The target was a Schlafen AlbA-2 domain-containing protein from Algoriphagus. Its site combined residues from helices, strands and the loops beside them, and the binder was an antibody Fv.

Target sequence: MNKHNIEKFDEEFIKKVLKSEEGISLDFKLKVSSKEKIARTISALANTKGGIIVVGISDQKKITGIDPNEEMYMIQDANDKFCIPPANIDFETIKWIDEAPAYNEPSEKFILKAMIHPSKQEIKSPDKNGILKVYRRVNDQSTSTI

Starting Fv: VH: EVQLQQSGPVLVKPGASVKISCKASGYTFTDYLMHWVRQSNGKSLEWIGRINTYSGAASYKHNFKDKASLTVDKSSSTAYMELHSLTSEDSAVYYCARLPLDYWGQGTTLTVSS VL: QAVVTQESALTTSPGETVTLTCRSSTGAGVSSYGVNWVQEKPDHLFTGLIAGTSNRLPGVPARFSGSLIGDKAALTITGAQTEDEAIYFCALNHDGVTVFGGGTKLTVL

Predicted starting complex, target first:
């Protein structure tokens, strides 16, 4: 672990994120479903200016919630196994209260904020085809260079 | 000039453990992930796992999670595979191979015989 | 886990074009995977040919090419040579897991 996970309420952060678009320094994920894909995002953010991956928010800016320990493990494991060298990552768990939860849905929901530090050393990860590439952010996408 | 030089053949009894080495030269060891693969009966290949040579973090095929332990020594540019609780079914030729499977070691023959 | 199927054996002649195939048992087909092709020559001499379905690795002769044909990955040898007699394995890569096919013995007569 690069740093301890901090659990807190941060409604100001949530409001800011819900009004923000993905870009060079910000990426949204509903959940981490592929370690290789998230490793490419980690590589891209670290190789550009650093940034934040926010897990638990849909593309439509709906806060769905996630298990922050599971998502943190998935990101850290992806970094350790697929990024060479691994990036430096810090985590925060953001608590959010849904005032109108769906039936059988909890009112307390969690979002994970993964803070990717910029890296002086190029960080590579495998592309879809298993070839190590240096990724960089171009607008809101993680794009490989040669 | 990329070379992966593996340790020599091993003959052991059932229940033993062995450690196979793979020394890399001709490239920067910590820039590439390393695969481990075995070949049984002279033809079939099984992927055992892969290790991040920088971090030391390893991934394993499900059926090898309790059989193999992958490590690295960055200072000697050497990858290792330790195989545990050996049986005759583990007799095979074992290879290291650099991602993306471009360069392979010469193989290490493991014979498990009572 | 996916089962990866290759022809067990193929025969060709020098100068001919031969295509080896590789398919997955999964419903998504091979297009969902990165596909590697590896050559095994006598005395356990393994060399990578293709990575990422179609990317020829450095030093590999131009007669080797990789592609997708329908639901299969293909290794094509255009103008086979006697030295191409070998066993060819494909490997499927998905989310950090690699699965090898059974290998195709290519005979060049």

All structures here were computed, and each effect reflects a model's assessment of the interface rather than a measurement. Numbering runs sequentially along each chain, without an antibody scheme.

Initially, heavy-chain CDR-H2 lay against target D80 to P86, heavy-chain L33 and L99 met target L132, and the light chain covered target I131 and S34 to E36. Each step was compared with the best design so far, called the reference.

Step 1 combined heavy-chain D to L at position 31 and L to F at position 33 with light-chain T to S at position 53, and was predicted to improve binding. Heavy-chain F33 kept leucine's contacts with target I84 and L132 and also reached F82 and P126. The other sites were peripheral, so the larger ring filling a hydrophobic patch is a plausible cause, though it was never tested alone. All three mutations were kept.

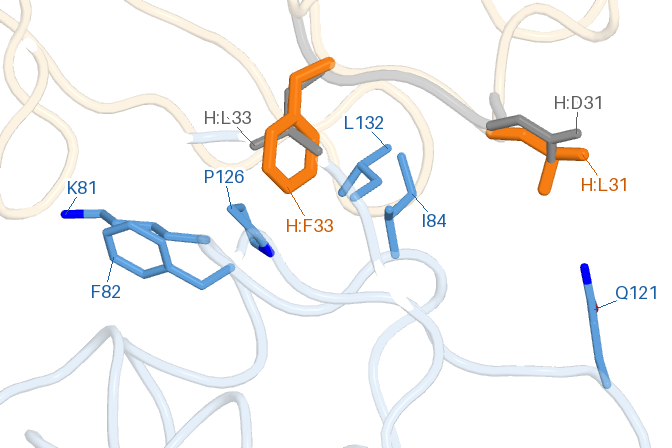
Heavy-chain L to F at 33 and D to L at 31 near target F82, I84, P126 and L132, with old side chains gray, new ones orange and the target blue. Throughout, dashed lines are the polar contacts of just the one model drawn; the discussion ignores those that don't recur across predictions.

Step 2 tried heavy-chain F to Y at position 33 and A to I at position 57, plus light-chain N to T at position 93. The predicted loss was large. No reliable complex emerged, so explanations are guesses: the hydroxyl may have suited the hydrophobic patch poorly, or isoleucine may have crowded target D80 and K81.

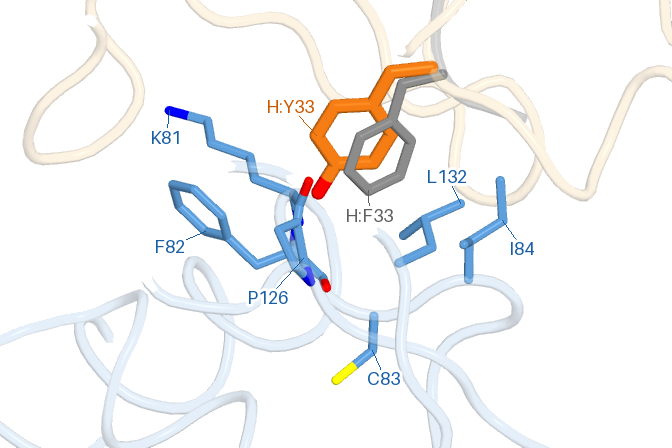
Heavy-chain F to Y at 33, overlaid on the earlier pose, near target F82, I84 and L132.

Step 3, heavy-chain Q replacing L through an L to Q mutation at position 99, was favored by the calculation. Leucine had rested against target L132, whereas glutamine hydrogen-bonded to the backbone of target G130. An amide probably suited this loop's available backbone better. Heavy-chain R50 also gained contacts with target K81 and F82, and heavy-chain P100 with target I131. This became the reference.

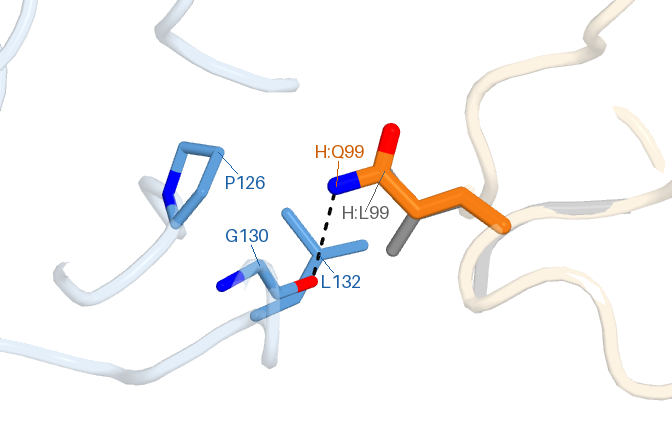
Heavy-chain L to Q at 99 beside target P126, G130 and L132.

Step 4 changed heavy-chain N to Y at position 52, Y to F at position 54 and A to E at position 57. It was predicted to be severely damaging, and the Fv could not be placed confidently. Heavy-chain N52 had hydrogen-bonded to the backbone of target D80 and C83, which a bulky ring probably could not reproduce. Glutamate near target D80 may have added repulsion.

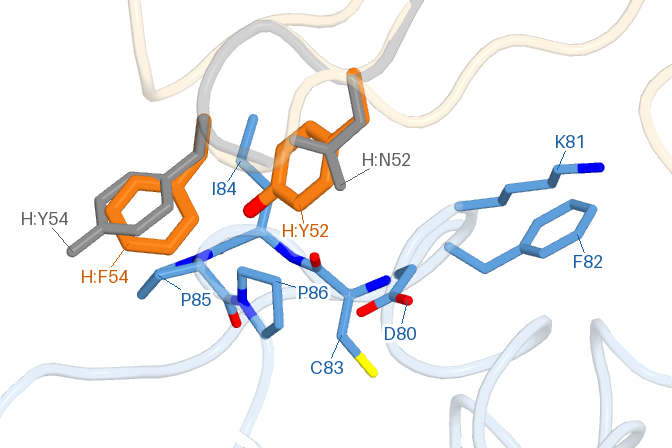
Heavy-chain N to Y at 52 and Y to F at 54, overlaid on the earlier pose, along target D80 to P86.

In step 5, heavy-chain Y to R at position 32 left predicted binding essentially unchanged. Both side chains only grazed target I84 and L132, and the reference stayed.

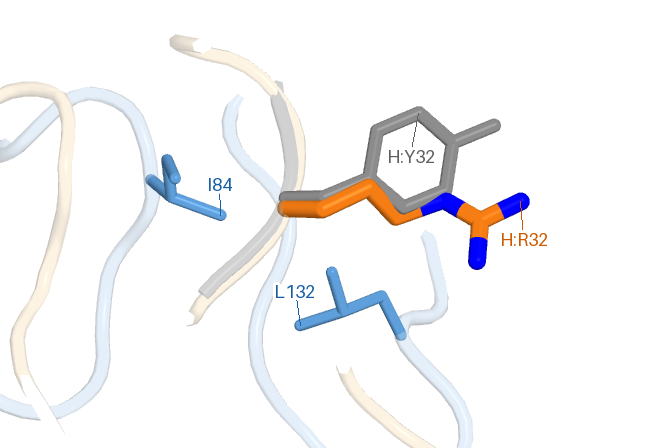
Heavy-chain Y to R at 32 near target I84 and L132.

Step 6, light-chain Y to F at position 33, was predicted to be tolerated but was not kept. Either ring merely brushed target K128 and N129, suggesting that the hydroxyl contributed little.

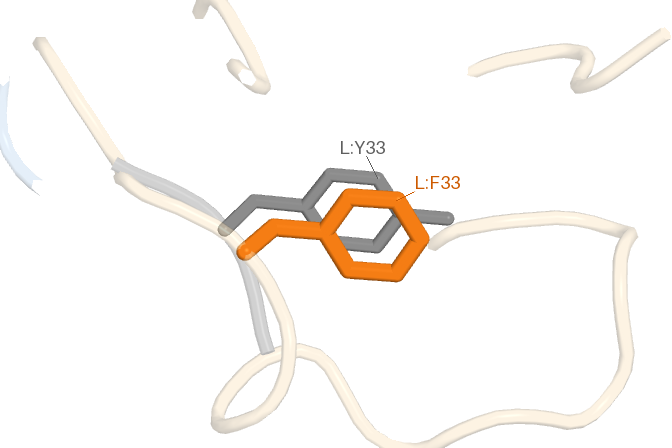
Light-chain Y to F at 33, with no target residue close enough to draw.

Step 7 changed heavy-chain P to V at position 100, with a neutral predicted effect. Valine, also small and nonpolar, preserved the packing against target I131. Proline remained in the reference.

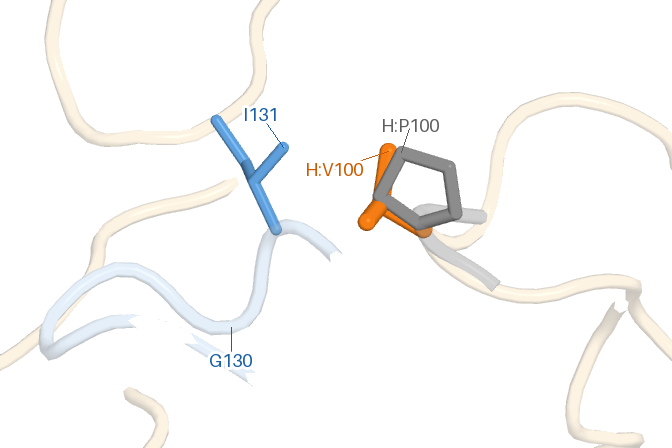
Heavy-chain P to V at 100 beside target G130 and I131.

Step 8 joined heavy-chain L to I at position 31 and N to F at position 52 with light-chain Y to S at position 33. The calculation strongly disfavored it and gave no dependable binding geometry. Of the replaced residues, only heavy-chain N52 had been closely engaged, making its hydrogen bonds to the target backbone the leading suspect.

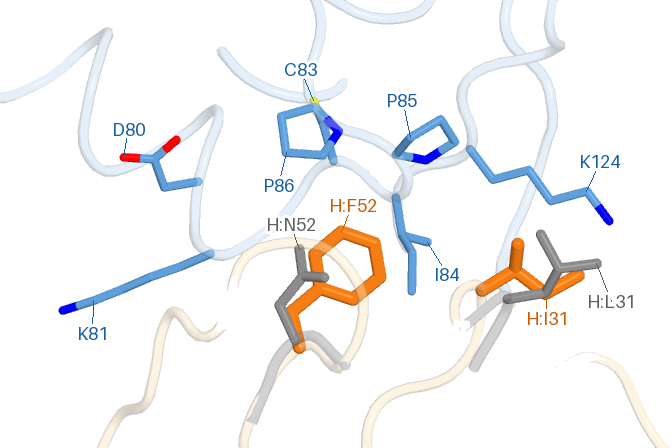
Heavy-chain N to F at 52 and L to I at 31, overlaid on the earlier pose, near target D80, C83 and I84.

Step 9 combined heavy-chain F to Y at position 33 with light-chain G to A at position 34 and G to F at position 96. This was predicted to impair binding greatly, leaving the arrangement uncertain. The tyrosine was shared with step 2, but replacing either glycine could also have crowded the interface or strained a loop.

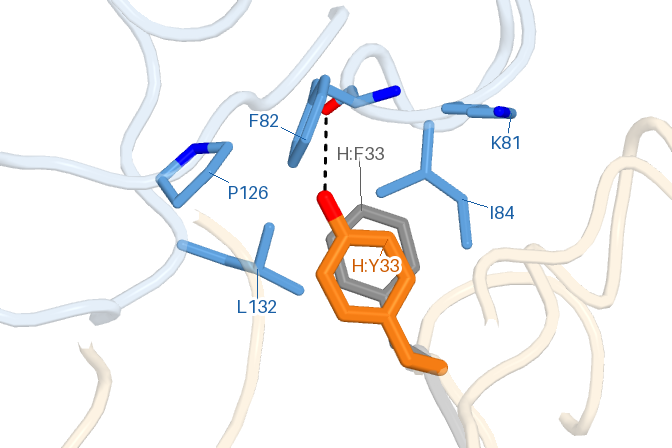
Heavy-chain F to Y at 33 among target F82, I84, P126 and L132.

Step 10 changed heavy-chain S to M at position 55, A to Y at position 57 and A to K at position 58. The predicted effect was strongly negative, with no trustworthy complex to inspect. Serine had hydrogen-bonded to target D80's backbone, and heavy-chain A57 had sat against target D80 and K81, perhaps leaving too little room for the combined bulk.

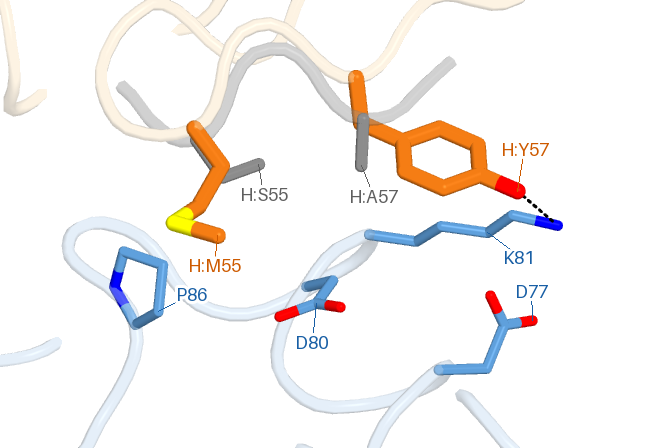
Heavy-chain A to Y at 57 and S to M at 55 near target D80, K81 and P86.

Step 11 brought heavy-chain L to D at position 31 together with light-chain L to F at position 57 and N to R at position 93. The set was predicted to be advantageous and became the reference. Asparagine had only skimmed target N129. Arginine formed a salt bridge with target E36, hydrogen-bonded to the backbone of D127 and K128, and lay against N129 and G130. Its length and charge plausibly helped it span both regions, although its contribution was not isolated. The other mutated residues made little or no contact.

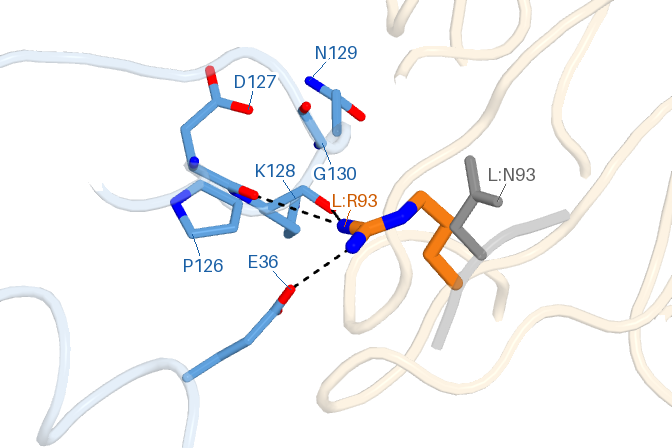
Light-chain N to R at 93 with target E36 and P126 to G130.

Step 12, light-chain Y to K at position 33, produced neither a predicted gain nor a loss and was not adopted. Lysine stayed at the fringe of target K128 and N129, as tyrosine had.

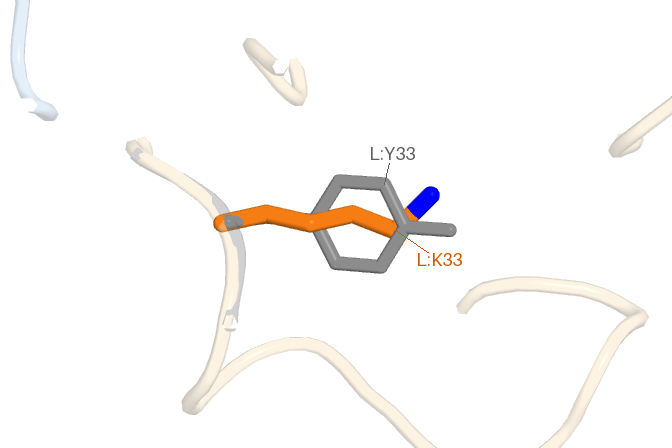
Light-chain Y to K at 33, with no target residue within drawing range.

Step 13 tried heavy-chain S to R at position 55 with light-chain S to E at position 32 and D to E at position 95. Predicted binding was about the same, so the reference stood. Arginine traded serine's bond to target D80's backbone for a salt bridge with that residue. Light-chain E95 kept the hydrogen bonds to target S34, K35 and E36, along with the like charge near E36, while light-chain E32 remained marginal.

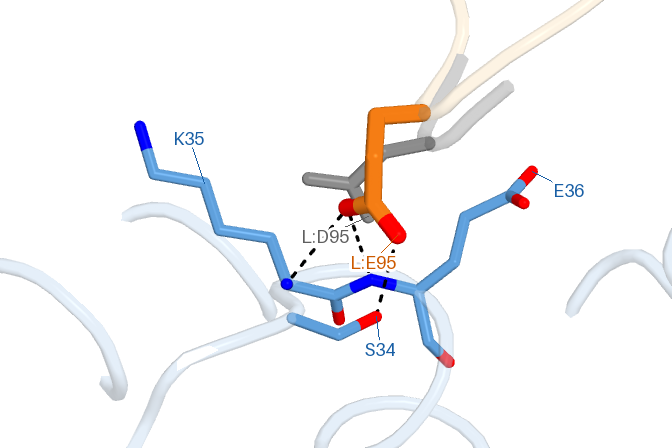
Light-chain D to E at 95 beside target S34, K35 and E36.

Step 14 combined heavy-chain T to V at position 30 with light-chain S to T at position 32 and G to M at position 34, for a predicted loss. Methionine added packing against target K128 to G130, but heavy-chain Q99 and P100 lost theirs against target G130 and I131, and light-chain V35 lost its backbone hydrogen bond to target N129. The larger residue may have wedged the loop away.

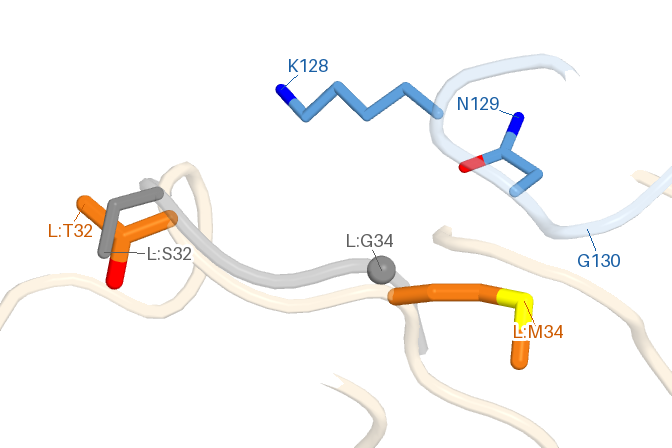
Light-chain G to M at 34 and S to T at 32 near target K128, N129 and G130.

Step 15 changed heavy-chain T to A at position 30 and S to N at position 55, plus light-chain R to G at position 93. The set was predicted to be tolerated, without displacing the reference. Alanine stayed peripheral and asparagine preserved serine's contacts, but glycine lost all of arginine's. The contacts do not explain this neutral result, which cautions against crediting step 11 to arginine alone.

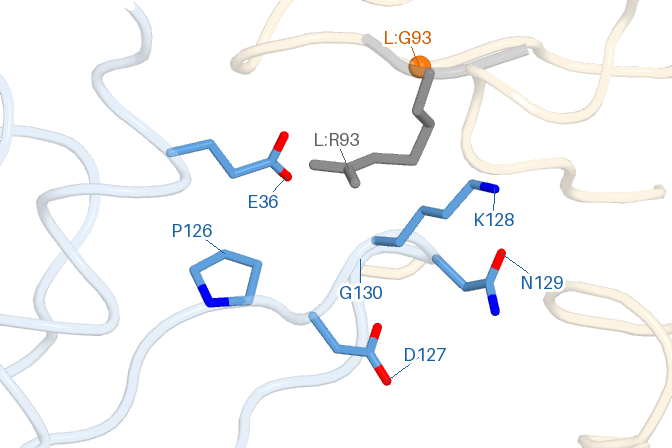
Light-chain R to G at 93 near target E36 and P126 to G130.

The best design came from step 11 and was predicted to bind far better than the start. It carried heavy-chain F33 and Q99 and light-chain S53, F57 and R93, with heavy-chain D31 restored.

Final Fv: VH: EVQLQQSGPVLVKPGASVKISCKASGYTFTDYFMHWVRQSNGKSLEWIGRINTYSGAASYKHNFKDKASLTVDKSSSTAYMELHSLTSEDSAVYYCARQPLDYWGQGTTLTVSS VL: QAVVTQESALTTSPGETVTLTCRSSTGAGVSSYGVNWVQEKPDHLFTGLIAGSSNRFPGVPARFSGSLIGDKAALTITGAQTEDEAIYFCALRHDGVTVFGGGTKLTVL

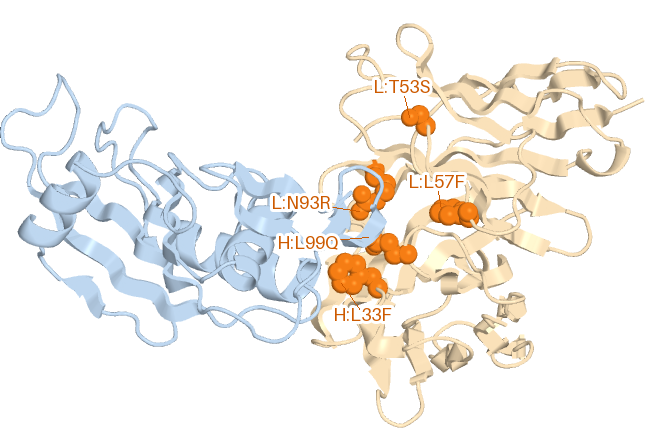
The final complex, with the target pale blue, the binder pale orange and side chains differing from the start as orange spheres.

Overall, the predictions favored a nonpolar ring at heavy-chain 33 against target F82, I84, P126 and L132, with heavy-chain Y54 covering target I84 to P86 and proline or valine at heavy-chain 100 against target I131. Around this packing they favored polar groups reaching the target backbone: heavy-chain N52 and Q99, the latter being the only isolated gain, and aspartate or glutamate at light-chain 95. Light-chain R93 fitted well but appeared dispensable, and heavy-chain 55 accepted serine, asniparagine-like polarity or arginine. The calculation disfavored combinations containing tyrosine at heavy-chain 33, aromatics at heavy-chain 52, or larger residues at heavy-chain 57 and light-chain 34 or 96, so these are the changes to avoid, although none was tested alone.